# Fitting a minibinder to a RelE/StbE toxin

The starting design is a 73-residue minibinder that rests two of its helices against its target, a RelE/StbE family mRNA interferase toxin from a type II toxin-antitoxin system of unclassified Candidatus Rokubacteria.

Target: MPYSIDFTRRALRELAALPKHIQQQISSKIDELAANPLPRGVQQLHGEDKLYRIRIGDYRVIYEIDHNVRVVTIATIGHRRDVYRGR

Starting design: GENEEEDAGLPPPADEARMEQRIADEIRRDKEERSPEAKRKLAEGGKRLGFSDLMLFSMKVLAEGDREQAAAQ

Modelled complex:
């Protein structure tokens, strides 16, 4: 069974602020996460056993996987330079 | 030219770890702030919508829940 996709309010705002073609590119990758939340190239974030990061061009998407309820929560989306700043 | 190693794609270790803890905390708080009705609507919508519609639907549900809570005050 595929995973459900959920968004935090922050992720929704960040996604809406991106240019339309980047939104489409990220949306396509997020749709793939519903079928396979651990695609090739995914990195589990240090010290957190439920947070993951994928790379989409110059952008990064950070998400949480809850395997018990089969939900992927998109937490933040940012350009690689912005995602490491303390926003 | 010598355009080497500018685009390593490796995260900075210390700042990434701090950001990751903040992200985990934000997810928890964001979900705790949801009304029971918003949680139910998002779960129902997620089962029947494609991705693009799900994004717009989620924005509407969360905004609607926030307005209803404010109006009830």
């Amino acid at each position: 069974m595929p995973y459900s996709i959920d968004f935090t309010r922050r992720a929704l705002r960040e996604l809406a602020a991106l240019p339309k073609h980047i939104q489409q590119q990220i949306s396509s990758k997020i749709d793939e996460l519903a079928a396979n939340p651990l695609p090739r190239g995914v990195q589990q974030l240090h010290g957190e056993d439920k947070l993951y990061r994928i790379r989409i061009g110059d952008y990064r998407v950070i998400y949480e996987i809850d395997h018990n309820v089969r939900v992927v929560t998109i937490a933040t989306i940012g350009h690689r330079r912005d995602v490491y700043r303390g926003r | 030219g010598e355009n080497e190693e500018e685009d390593a794609g490796l995260p900075p270790p210390a700042d990434e770890a701090r950001m990751e803890q903040r992200i985990a905390d934000e997810i928890r708080r964001d979900k705790e702030e949801r009304s029971p009705e918003a949680k139910r609507k998002l779960a129902e919508g997620g089962k029947r919508l494609g991705f693009s519609d799900l994004m717009l639907f989620s924005m509407k549900v969360l905004a609607e829940g926030d307005r209803e809570q404010a109006a009830a005050q």

The binder's helix 2 crosses the target's strands with I23 and I27, and its D30 forms a salt bridge with target R9. Helix 4 lays F51, L54, M55 and M59 along a largely hydrophobic surface that includes target F7, L12, L15 and I30.

All structures and outcomes here are computed, with no experiment to confirm them. Every mutation is in the binder, and each mutant is built from and compared with the working design, the best one so far.

## Helix 2 and the stretch before it

How does the E20A, E33S mutant stack up against the starting design on predicted binding?

Result: Ahead of it. Binder A20 gives up the glutamate's hydrogen bond to the target H46 backbone, stays against target L45 and adds target E48. Binder E16 takes over that bond, and binder P13 settles against the same histidine. Where binder E33 only grazed target R9, serine hydrogen-bonds to it. Either mutation could account for the gain, and both enter the working design.

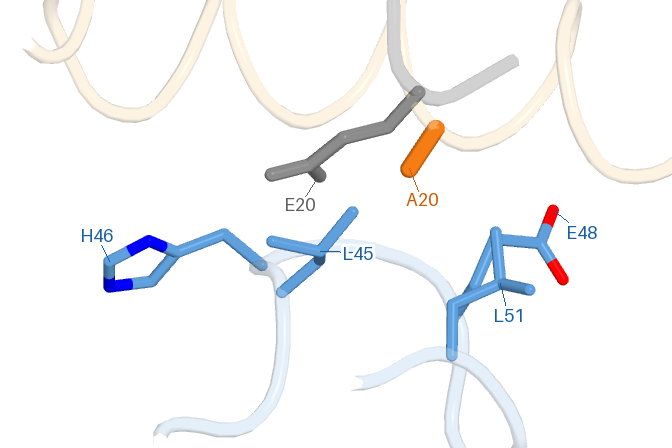
E20A beside target L45, H46, E48 and L51, with the old side chain gray, the new one orange and target residues blue. Each close-up shows one of several predicted models, with close polar atoms joined by dashes; the text follows the consensus of the predictions, so the two can differ.

Is P11S predicted to enhance affinity, reduce it or be neutral?

Result: Neutral. The proline rests on target Y84, while serine finds no lasting partner. A new salt bridge between binder D7 and target R60 may compensate. The working design keeps P11.

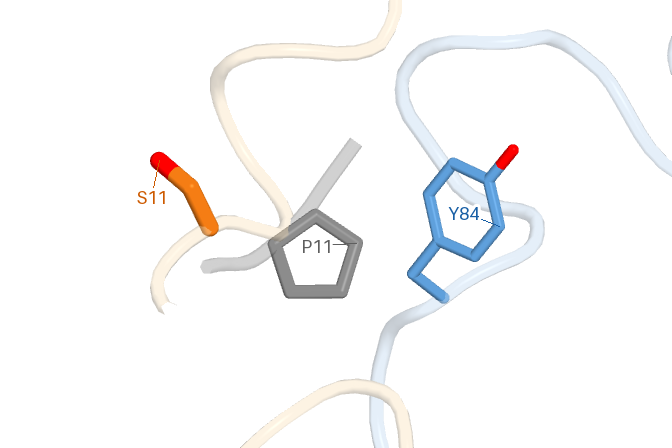
P11S near target Y84.

Are D7R and E26Q together likely to hurt the interaction?

Result: No, it is predicted to stay the same. Binder position 7 loses only a faint contact with target Q43. Binder Q26 trades a salt bridge with target R10 for hydrogen bonds to that arginine and the target A75 backbone, plausibly an even exchange. Neither mutation is kept.

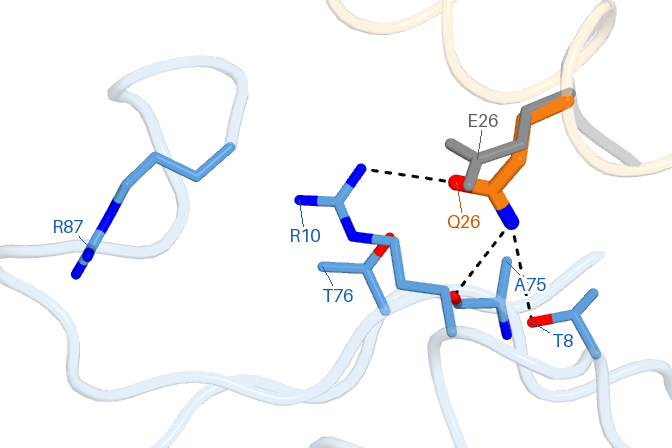
E26Q among target T8, R10, A75, T76 and R87.

Does I23L give better predicted affinity than the working design has?

Result: No, about equal. Isoleucine touches target L51 and I62, whereas leucine touches target I62 and T76. The site seems to accept either hydrophobic shape, and isoleucine stays.

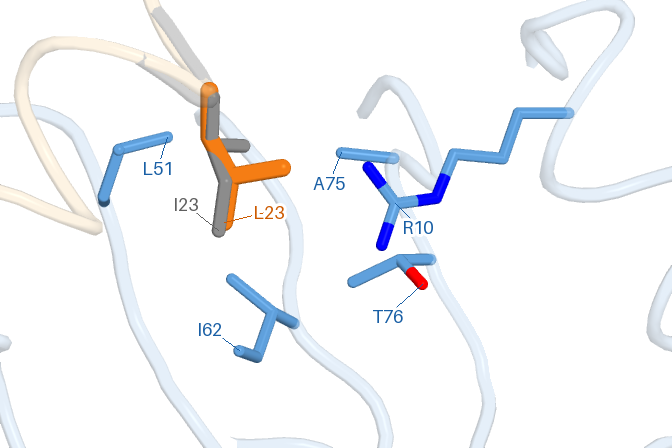
I23L with target L51, I62, A75 and T76.

If A24G were the only change, would modelled binding remain the same?

Result: Yes. Removing the methyl group costs a contact with target E48 and leaves only a brush with target L51. That contact appears to matter little, and the mutation is set aside.

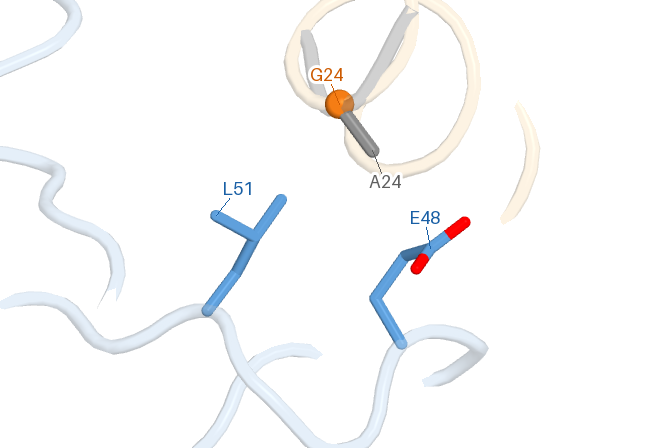
A24G beside target E48 and L51.

How does E16A compare with the working design on predicted binding?

Result: Roughly level. The glutamate lies against target L45 and H46 and hydrogen-bonds to the histidine's backbone, while alanine hardly reaches the histidine. Binder K31 also loses a salt bridge to target D6. The contacts do not explain why these losses cost so little. E16 stays in the binder.

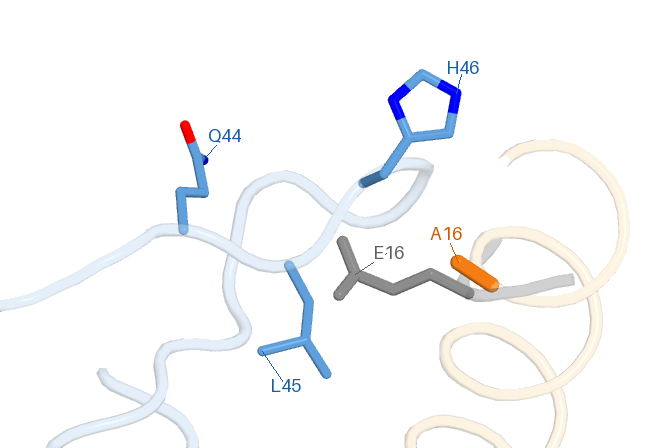
E16A next to target Q44, L45 and H46.

Does D7N count as affinity-enhancing, affinity-reducing or affinity-neutral?

Result: Affinity-neutral, by prediction. Aspartate only skims target Q43, and asparagine makes no stable contact, so this helix 1 charge seems dispensable. The mutation is not carried forward.

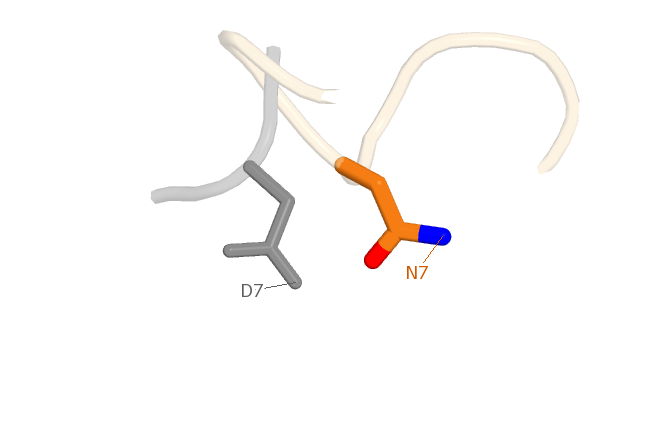
D7N, with the old binder laid onto the new pose and no target residue close enough to draw.

Should we expect E16D to harm binding?

Result: No, predicted binding holds steady. The shorter acid keeps the hydrogen bond to the target H46 backbone, leaves target L45 and forms a salt bridge with target R53. Since alanine also does about as well, this position appears undemanding. The working design is unchanged.

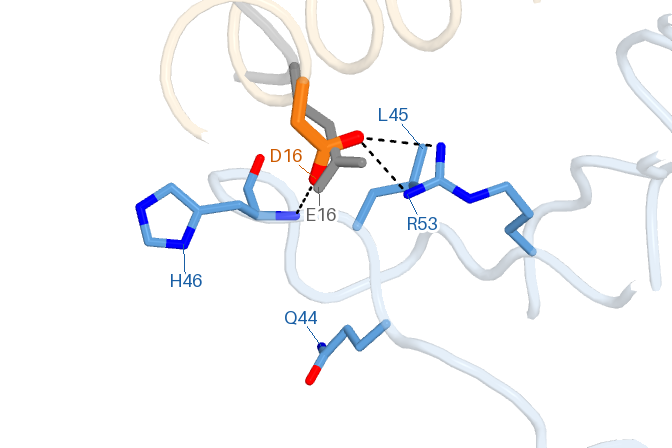
E16D with target Q44, L45, H46 and R53.

Does E6Q improve on the working design's computed affinity?

Result: No, the two are about equal. Binder E6 forms a salt bridge with target R55 and a hydrogen bond from its backbone to target R60. Glutamine loses both and just grazes target R80. New packing elsewhere, including binder M19 and I23 against target R87, may offset this. The glutamate is retained.

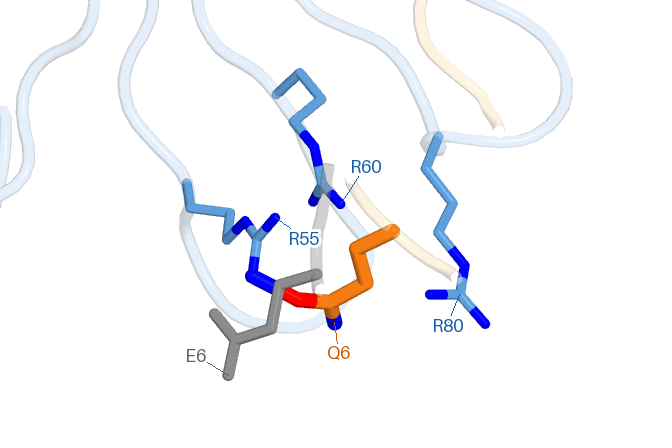
E6Q near target R55, R60 and R80.

With M19F and E26D as the only differences, would predicted binding stay the same?

Result: Yes. Binder M19 has only glancing contacts, while the larger ring reaches target L45, I62 and Y84. However, binder D26 loses the salt bridge to target R10, and binder I23 leaves target I62. A gain and a loss may cancel, or both may be small. Neither mutation is adopted.

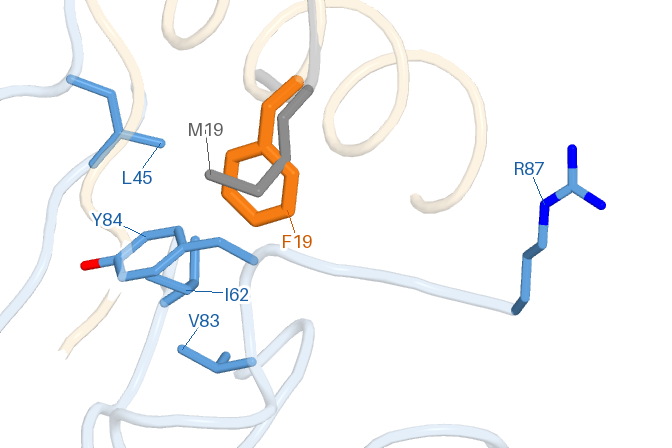
M19F among target L45, I62, V83, Y84 and R87.

## Along helices 4 and 2

Where does M55V stand against the working design on modelled binding?

Result: Roughly level. Valine touches target F7 and L15 just as methionine does, though binder L54 slips off target I5. A smaller hydrophobic side chain seems sufficient, but the working design keeps methionine.

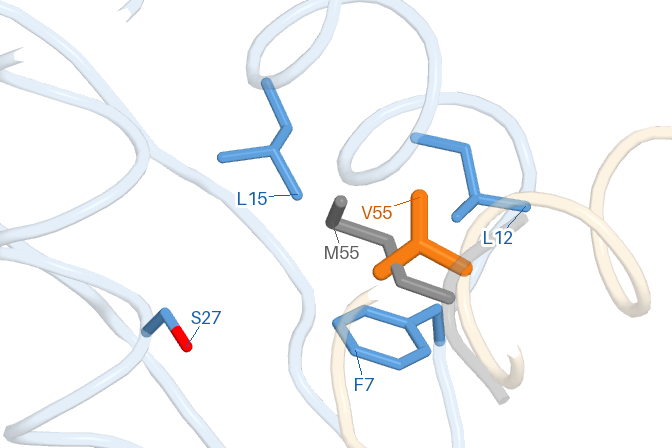
M55V with target F7, L12, L15 and S27.

Is the predicted effect of A17Q on affinity positive, negative or neutral?

Result: Neutral. Glutamine lies against target H46 and G47, which alanine scarcely reaches. Extra contact with this loop apparently adds little, and the alanine stays.

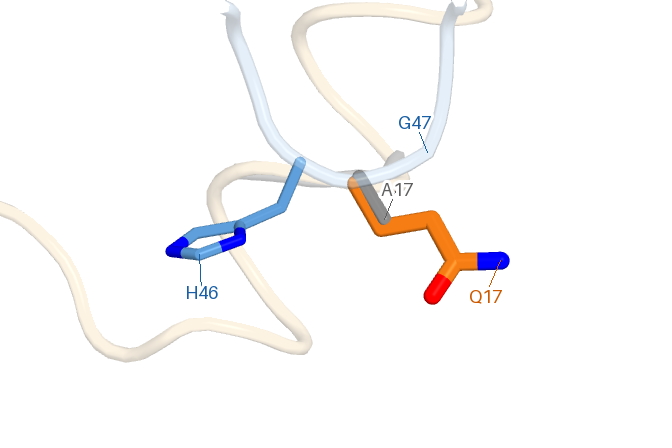
A17Q beside target H46 and G47.

Is S52F likely to weaken the interaction?

Result: No, it is predicted to help a great deal. Serine has no consistent partner, whereas phenylalanine lies across target Q23, Q24 and S27. Binder M55 also gains contact with target L12. The ring probably helps by covering helix surface that serine cannot reach, since even polar side chains offer carbon atoms to pack against. S52F joins the working design.

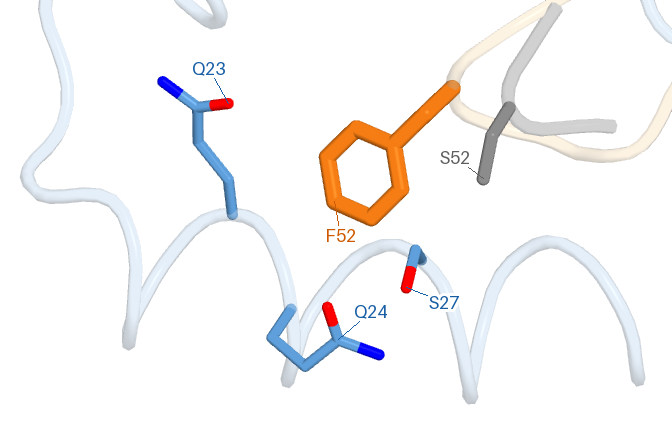
S52F with target Q23, Q24 and S27.

Do P13T and D30Q together give better predicted affinity?

Result: No, far poorer. Threonine touches target H46 as proline does. Binder Q30 hydrogen-bonds to the backbone of target F7 and R9 but, being neutral, loses the aspartate's salt bridge to that arginine. Binder S33 also loses its bond to the arginine, and binder K31 leaves target T73. Disruption around position 30 is the likelier cause, although neither mutation is tested alone. Both are dropped.

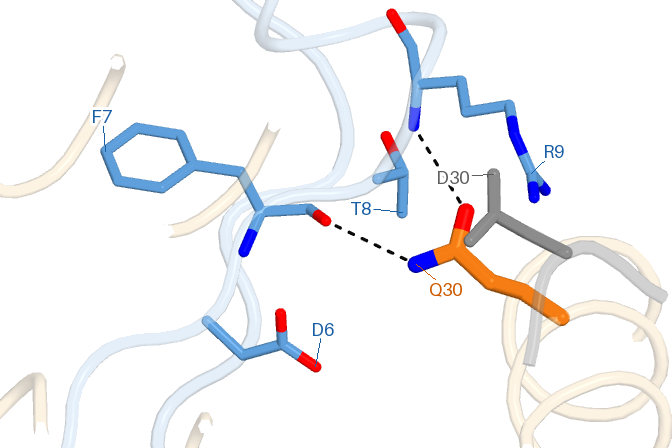
D30Q alongside target D6, F7, T8 and R9.

## Helix 4 and neighboring helix 3

If F51A were the sole change to the working design, would binding remain the same?

Result: No, it is predicted to increase greatly. Alanine gives up the ring's contacts with target F7 and L15 but keeps target S27 and I30, and its backbone hydrogen-bonds to target D31. Binder G46 gains a backbone-to-backbone hydrogen bond with target I5, while binder F52 leaves target Q23 and Q24. Removing bulk may let the binder's backbone settle closer. F51A is carried forward.

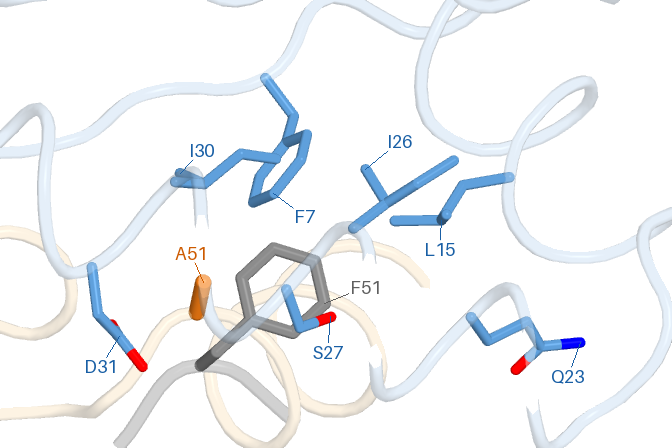
F51A among target F7, L15, S27, I30 and D31.

How does G46A measure up to the working design on predicted binding?

Result: Roughly level. Alanine loses the backbone bond to target I5 and only brushes target S4 and I5. Meanwhile binder F52 regains target Q23 and Q24, and binder M55 reaches target F7, which may balance the loss. Glycine stays.

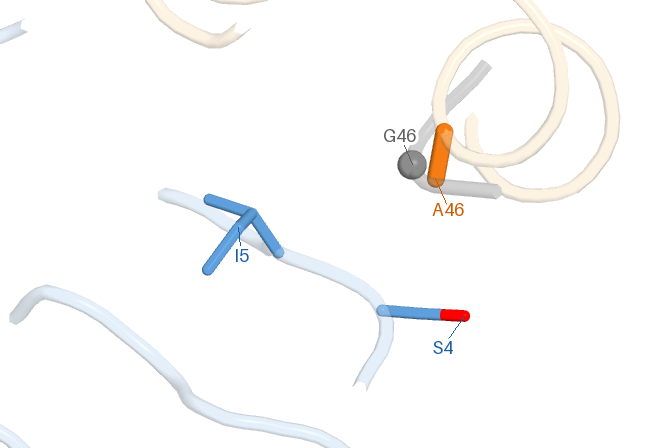
G46A next to target S4 and I5.

## What this target wants

The best design overall carries E20A, E33S, F51A and S52F, and its predicted binding is far better than that of the start.

Final design: GENEEEDAGLPPPADEARMAQRIADEIRRDKESRSPEAKRKLAEGGKRLGAFDLMLFSMKVLAEGDREQAAAQ

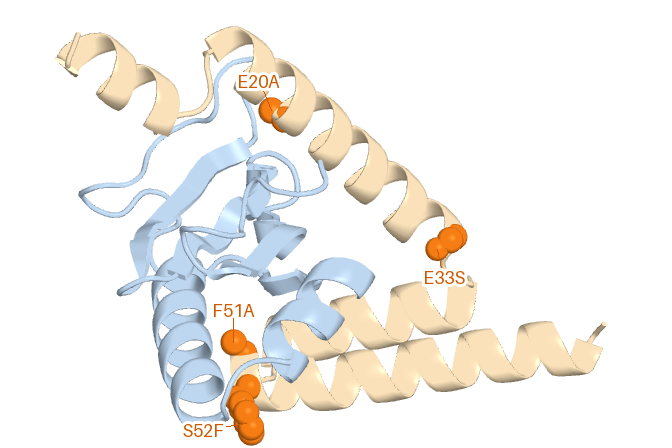
The whole final complex, with the target pale blue, the binder pale orange and side chains that differ from the start as orange spheres.

On binder helix 2, the predictions favor hydrophobic side chains at 23 and 27 over the target's strands, followed by a polar cluster. There, binder D30 and S33 engage target R9, while binder K31 and the adjoining loop's R34 pair with target D6. Alanine at 20 and serine at 33 are favored as a pair.

On binder helix 4, they favor a small residue at 51 beside an aromatic one at 52, although that ring has no firm target contact in the final model. Hydrophobic side chains at binder 54, 55 and 59 cover target I5, F7, L12, L15 and A16.

The substitutions tried at binder 6, 7, 11, 16, 17 and 24 make little predicted difference. The things to avoid are a bulky ring at 51 next to F52, and the P13T, D30Q combination, most plausibly because it removes an acid facing target R9.